What a Nanobody Needs to Hold an HNH Domain

The target is an HNH domain-containing protein from a marine sediment metagenome, and the sequence shown may be only one domain of it. The binder is a nanobody, a single antibody domain that grips mainly with three loops, CDR1 to CDR3. Every structure and every effect on binding described here is computed by a structure prediction model judging the interface; nothing is measured.

Target sequence: MKIKIDPLDKLVAKYIKLRDKWCQRCSGTSGLQTAHFHSRRKRSVRYDEDNLCLLCFGCHSYLDGNPLEKVEFFKQRLGDRFDFLVARANRPAKPDKSAIALYLKERIKEME

Starting binder sequence: EVQLVESGGGLVQAGGSLRLSCVASGITLEDNNVAWYRQPPGNERDWVATIRKDETRYADSVKGRFTVSRDNAKNTLYLQMNSLEPEDTATYYCWDSDNDIWGQGTLVTVSS

Residues are numbered sequentially along each chain. In the starting pose, the binder's CDR1 sits by the target's basic loop: D31 forms a salt bridge with R41, and N32 hydrogen-bonds to K42. CDR3 covers the helices. Its W95 packs on P67, L68 and V71, D98 hydrogen-bonds to H38, N99 hydrogen-bonds to N90, and D100 forms a salt bridge with K75. Framework residue Y37 adds packing on L68. This is the first parent sequence.

What happens with R to D at position 52, S to H at position 97 and D to V at position 98? R52 only grazes the target's D64, S97 lightly touches F37, P67 and V71, and D98 holds H38. The candidate is a far poorer predicted binder, and the parent sequence stays. No reliable pose emerges, so there are no new contacts to read. One likely factor is that V98 cannot hydrogen-bond to H38 through its side chain.

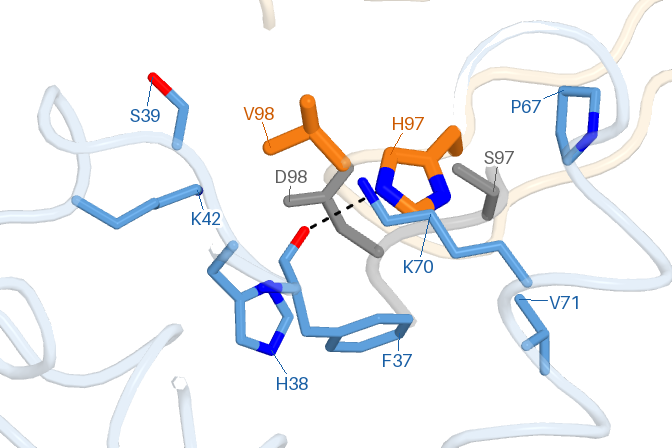
Close-up of S97H and D98V near the target's F37, H38, P67 and V71, with the old side chains gray, the new ones orange and the target's residues blue. These views use one predicted model apiece and draw its polar contacts as dashes; the text counts only contacts that most of the models share.

Now take position 97 alone, S to Y. What might a large aromatic do where S97 makes only light contact with F37, P67 and V71? Computed binding goes up, and this candidate becomes the parent sequence. Y97 packs on F37, P67, K70 and V71 and hydrogen-bonds to the backbone of F37. The gain probably comes from the ring's larger surface together with its polar hydroxyl.

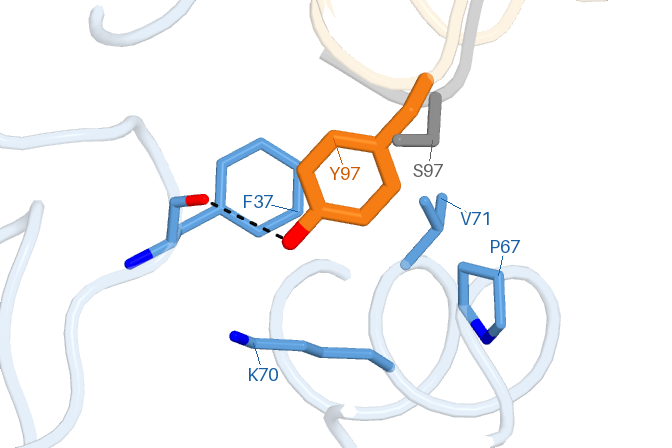
Close-up of S97Y beside the target's F37, P67, K70 and V71.

D100 packs on V71 and K75 and forms a salt bridge with K75, though the target's E72, also negative, is close by. Does D to S at position 100 help or hurt? It is expected to be a much weaker binder, and it is set aside. The model finds no pose it can trust. Losing the charge that pairs with K75 is a plausible cause.

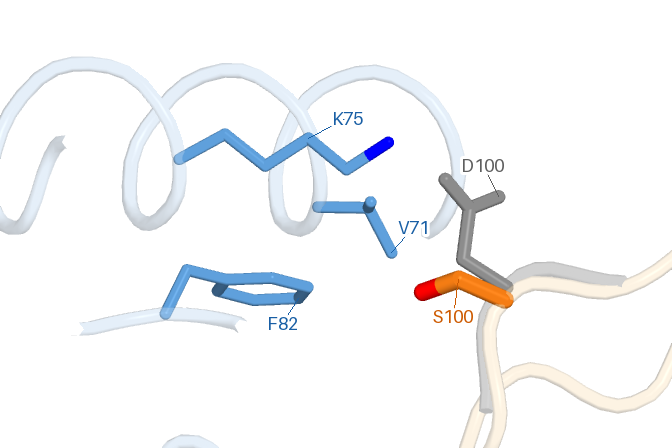
Close-up of D100S, laid onto the parent's pose, near the target's V71, K75 and F82.

What if D to S at position 100 comes with K to E at position 53? K53 packs on the target's R41, positive beside positive. This pair is a better predicted binder and is carried forward. E53 forms a salt bridge with R41 and hydrogen-bonds to S39, while S100 only brushes V71 and K75. Since S100 alone does badly, the gain depends on E53, probably through its attraction to R41. E53 without S100 is untested.

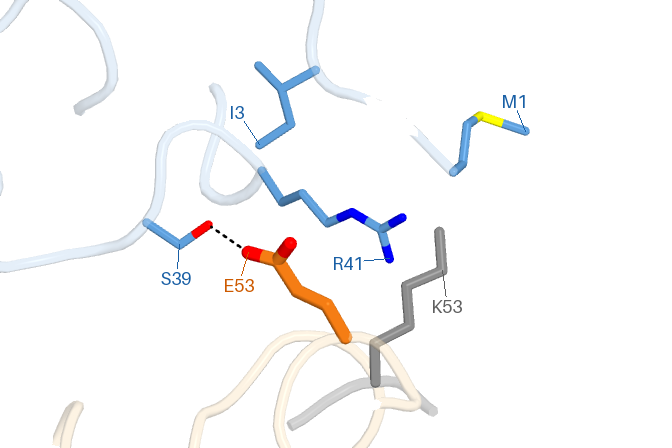
Close-up of K53E near the target's M1, S39 and R41.

Can position 97 take a still larger aromatic, Y to W? Y97 currently packs on F37, P67, K70 and V71 and bonds to the F37 backbone. Computed binding drops sharply, so the parent sequence is unchanged. W97 keeps P67 and K70 but loses its contacts with F37 and V71. N33 now bonds to the F37 backbone, yet that does not make up the difference. The bulkier indole probably fits this spot less well.

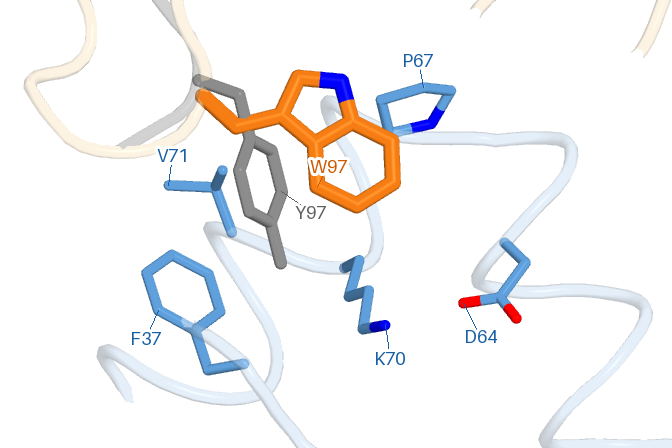
Close-up of Y97W near the target's F37, P67, K70 and V71.

Consider Y to Q at position 97 with D to Y at position 98, which changes both the F37 contact and the hydrogen bond to H38. The result is a far poorer predicted binder, and it is dropped. The nanobody moves to a different pose, where Q97 barely meets D48 and Y98 packs on A87, R88 and R91. Q97 has no ring to cover the old nonpolar patch, which may be part of the reason.

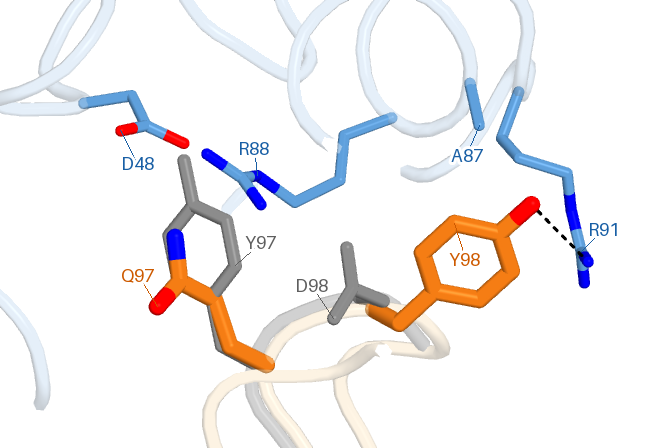
Close-up of Y97Q and D98Y near the target's D48, A87, R88 and R91, with the old binder laid onto the new pose.

Suppose three CDR3 positions change: Y to S at 97, N to S at 99 and S to D at 100. Y97 covers the F37 patch, N99 hydrogen-bonds to N90, and S100 lightly touches V71 and K75. This candidate is expected to be a much weaker binder, and the parent sequence remains. D100 does form a salt bridge with K75, but S97 and S99 make only slight contact. Charge pairing at K75 apparently cannot cover for those losses.

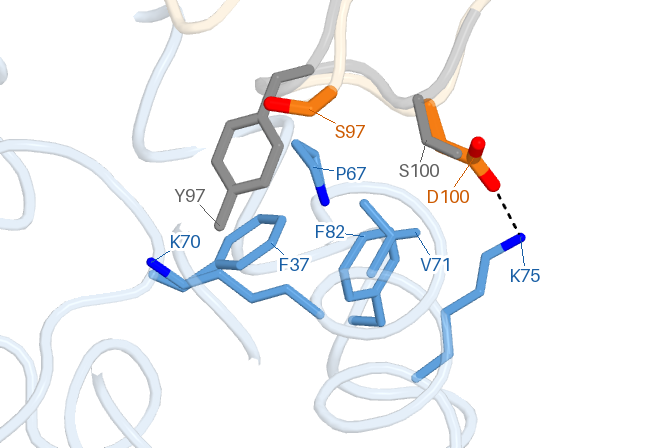
Close-up of Y97S and S100D near the target's F37, P67, V71 and K75.

How much does the hydroxyl of Y97 matter? Y to F at position 97 removes it, while D to W at position 98 replaces the partner of H38. Computed binding falls by a large margin, and the pair is rejected. The pose shifts: F97 packs on I100 and W98 on R88 and A93. Neither side chain can replace the hydrogen bond it gave up, a likely contributor, though the two effects cannot be separated.

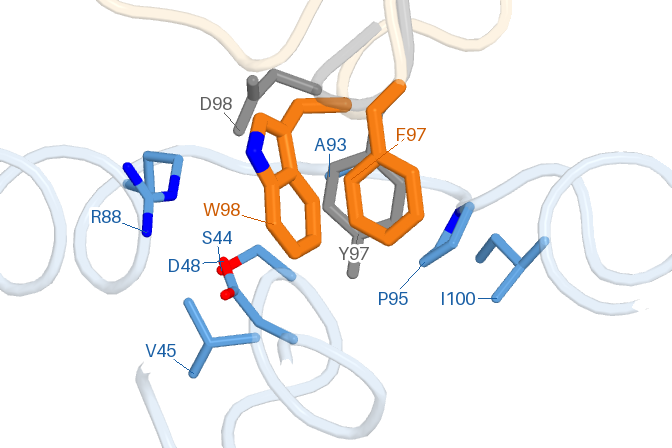
Close-up of Y97F and D98W near the target's R88, A93 and I100, with the old binder laid onto the new pose.

Next come Y to D at position 97, D to Y at position 98 and N to L at position 99, altering the contacts with F37, H38 and N90 together. The outcome is a far poorer predicted binder, and the parent sequence holds. No dependable pose appears. A small charged D97 is probably a poor match for a patch that includes F37, P67 and V71.

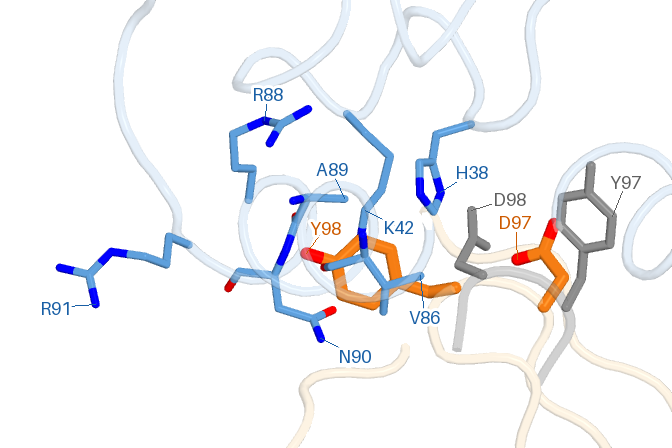
Close-up of Y97D and D98Y, laid onto the parent's pose, near the target's H38, K42, N90 and R91.

What of E to Y at position 53 and N to R at position 99? E53 pairs with R41 and bonds to S39; N99 bonds to N90. The candidate is a poorer predicted binder, and it goes no further. In a different pose, Y53 hydrogen-bonds to D50 and R88, and R99 packs on the target's R91. That places two positive charges together, a likely cost.

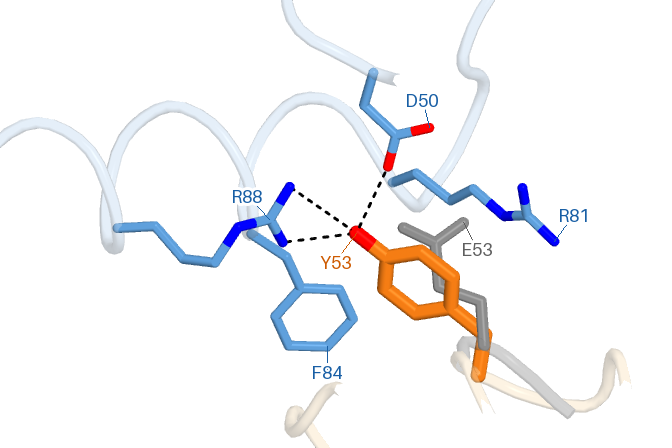
Close-up of E53Y near the target's D50, R81, F84 and R88, with the old binder laid onto the new pose.

Could a greasy, non-aromatic residue serve at position 97? Y to L there is joined by I to V at position 27, where I27 barely touches N90, and S to D at position 100. Computed binding goes down, and the parent sequence is kept. L97 packs on P67 and V71 only, while D100 regains its salt bridge with K75. The lost contact with F37 is a reasonable suspect.

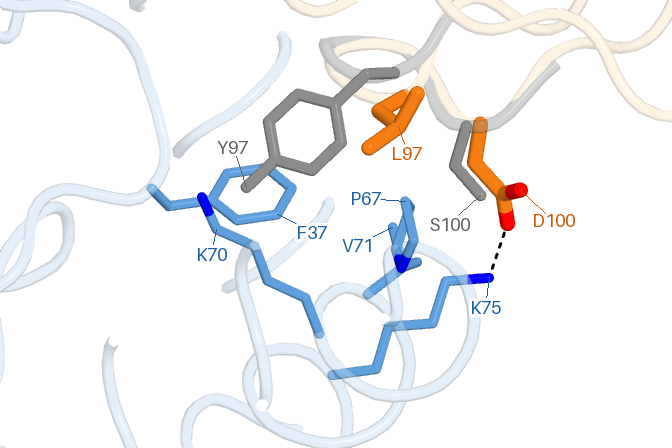
Close-up of Y97L and S100D near the target's F37, P67, V71 and K75.

W95 packs on P67, L68 and V71, and E53 pairs with R41. What follows from W to Y at position 95 plus E to L at position 53? This is expected to be a far weaker binder, so it is not adopted. Y95 keeps only L68, L53 packs on R41 without a charge to offer, and Y97 loses F37. The smaller ring at 95 probably covers less of the helix, but the shares of the two mutations remain unknown.

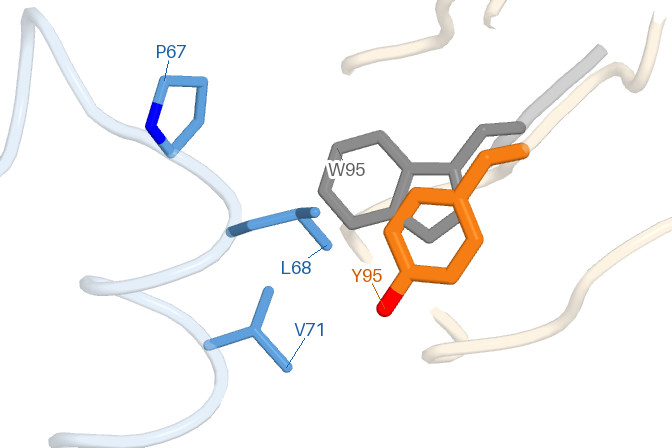
Close-up of W95Y near the target's P67, L68 and V71.

Try Y to E at position 97, N to I at position 99 and S to G at position 100. The old residues cover the F37 patch, bond to N90 and graze V71 and K75. How does the trio fare? It is a far poorer predicted binder, and the parent sequence is retained. No trustworthy pose results. I99 has no polar side chain to offer N90, which may contribute.

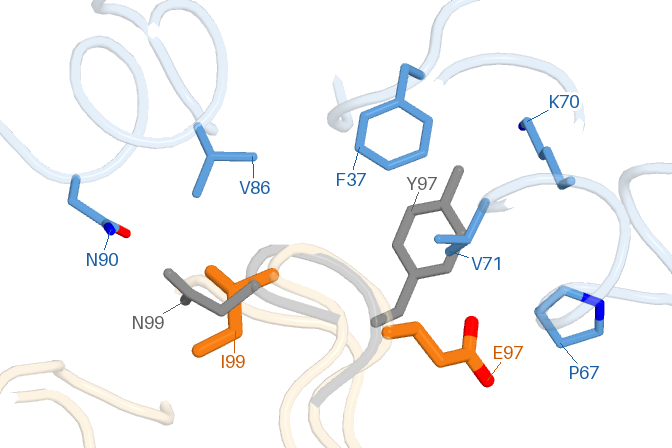
Close-up of Y97E and N99I, laid onto the parent's pose, near the target's F37, P67, V71 and N90.

Moving to CDR1 and CDR2, what do N to Y at position 33, R to S at position 52 and E to N at position 53 do together? N33 makes no steady contact, R52 only grazes S39, and E53 holds R41 and S39. Computed binding goes up, and this candidate becomes the parent sequence. Y33 packs on P67, N53 hydrogen-bonds to R41, and S100 gains a hydrogen bond to K75. The added aromatic surface on P67 may help, but no single mutation can be credited.

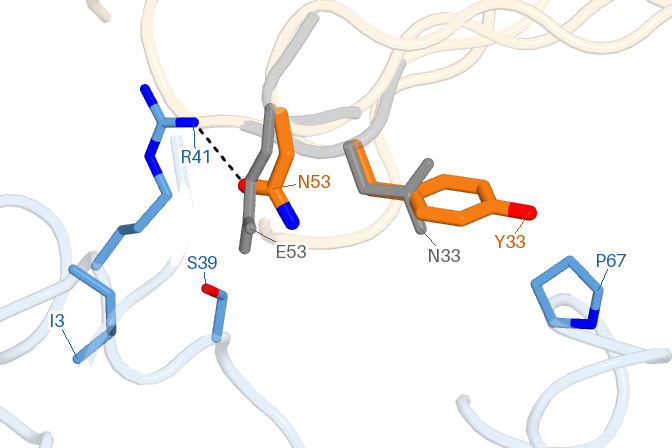
Close-up of N33Y and E53N near the target's S39, R41 and P67.

D54 lightly touches R41. Would D to R at position 54 change much? It makes a much poorer predicted binder, and the mutation is discarded. The model offers no firm pose. As the only change, R54 is clearly responsible, and repulsion from the positive R41 is the likely reason.

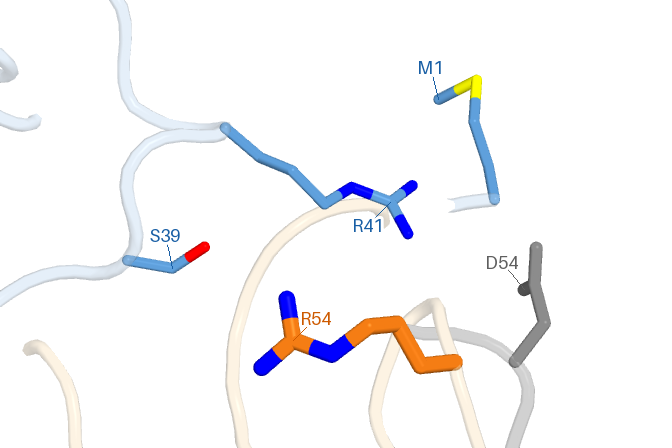
Close-up of D54R, laid onto the parent's pose, near the target's M1, S39 and R41.

What if D to G at position 98 removes the side chain that bonds to H38, while I to F at position 27 enlarges a residue that barely touches N90? Computed binding falls steeply, and the parent sequence stands. F27 still barely touches N90, and G98 only skims F37, H38 and V86. The missing hydrogen bond to H38 is the likelier cause, though the mutations were not separated.

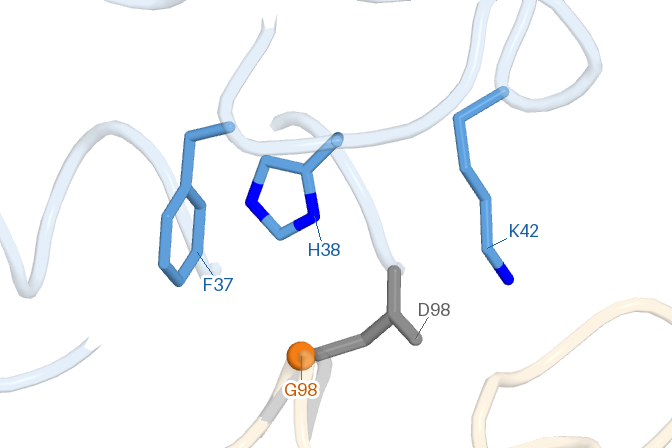
Close-up of D98G near the target's F37, H38 and K42.

Two subtle changes come next: D to N at position 31, where D31 forms a salt bridge with R41, and Y to F at position 33, where Y33 packs on P67. Are they harmless? The candidate is expected to be a far weaker binder, and it is not kept. The pose changes, with N31 against F84 and F33 against Y103. N31 has no negative charge for R41, which may be what loosens the original arrangement.

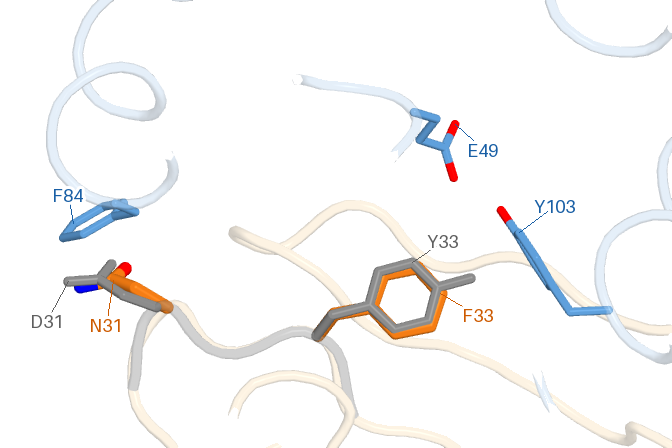
Close-up of D31N and Y33F near the target's E49, F84 and Y103, with the old binder laid onto the new pose.

Finally, consider S to I at position 52, N to K at position 53 and S to D at position 100. S52 has no steady contact, N53 bonds to R41, and S100 bonds to K75 and packs on F82. This too is a far poorer predicted binder, leaving the parent sequence in place. No confident arrangement is found. K53 and D100 sat together in an earlier parent, so neither is unworkable in itself, and the contacts do not explain the drop.

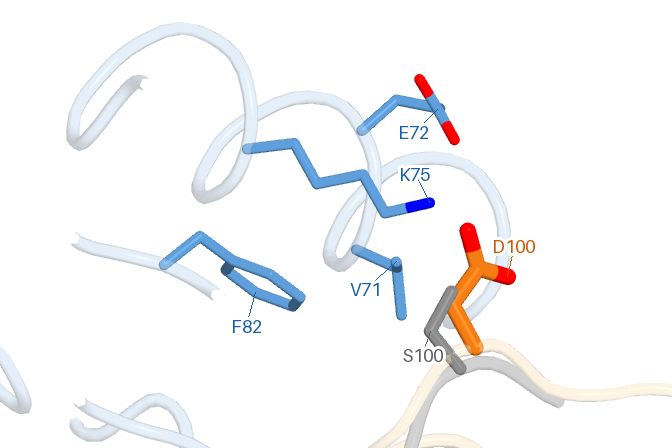
Close-up of S100D, laid onto the parent's pose, near the target's V71, E72, K75 and F82.

The best design overall is therefore the parent sequence formed by the changes at positions 33, 52 and 53, on top of Y97 and S100. It is a far better predicted binder than the starting design.

Final binder sequence: EVQLVESGGGLVQAGGSLRLSCVASGITLEDNYVAWYRQPPGNERDWVATISNDETRYADSVKGRFTVSRDNAKNTLYLQMNSLEPEDTATYYCWDYDNSIWGQGTLVTVSS

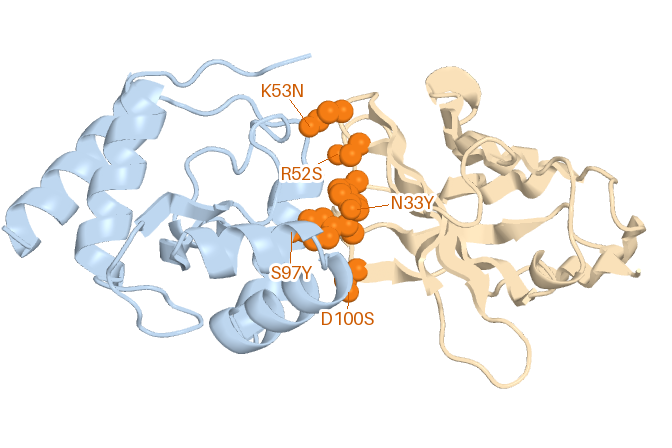
The whole final complex, with the target pale blue, the binder pale orange and the side chains that differ from the start shown as orange spheres.

The predictions favor a binder that pairs aromatic packing on the target's helix with polar or negative groups facing its basic loop. Position 97 is the clearest case: Y improves on S, and W alone is much poorer. F, L, Q, S, D and E also fare worse there, though always alongside other mutations. W95 suits the P67, L68 and V71 surface, and Y33 adds packing on P67.

Near R41, the predictions favor D31, with E or N at position 53, and they warn against R at position 54. D98 and N99 are best left to hold H38 and N90, since every candidate that replaces either one does worse, again always in company. Position 100 depends on context: D can pair with K75, and S works once position 53 also changes. The broad advice is to avoid new positive charges near the target's arginines, and to avoid trading the aromatic at position 97 for something small or charged.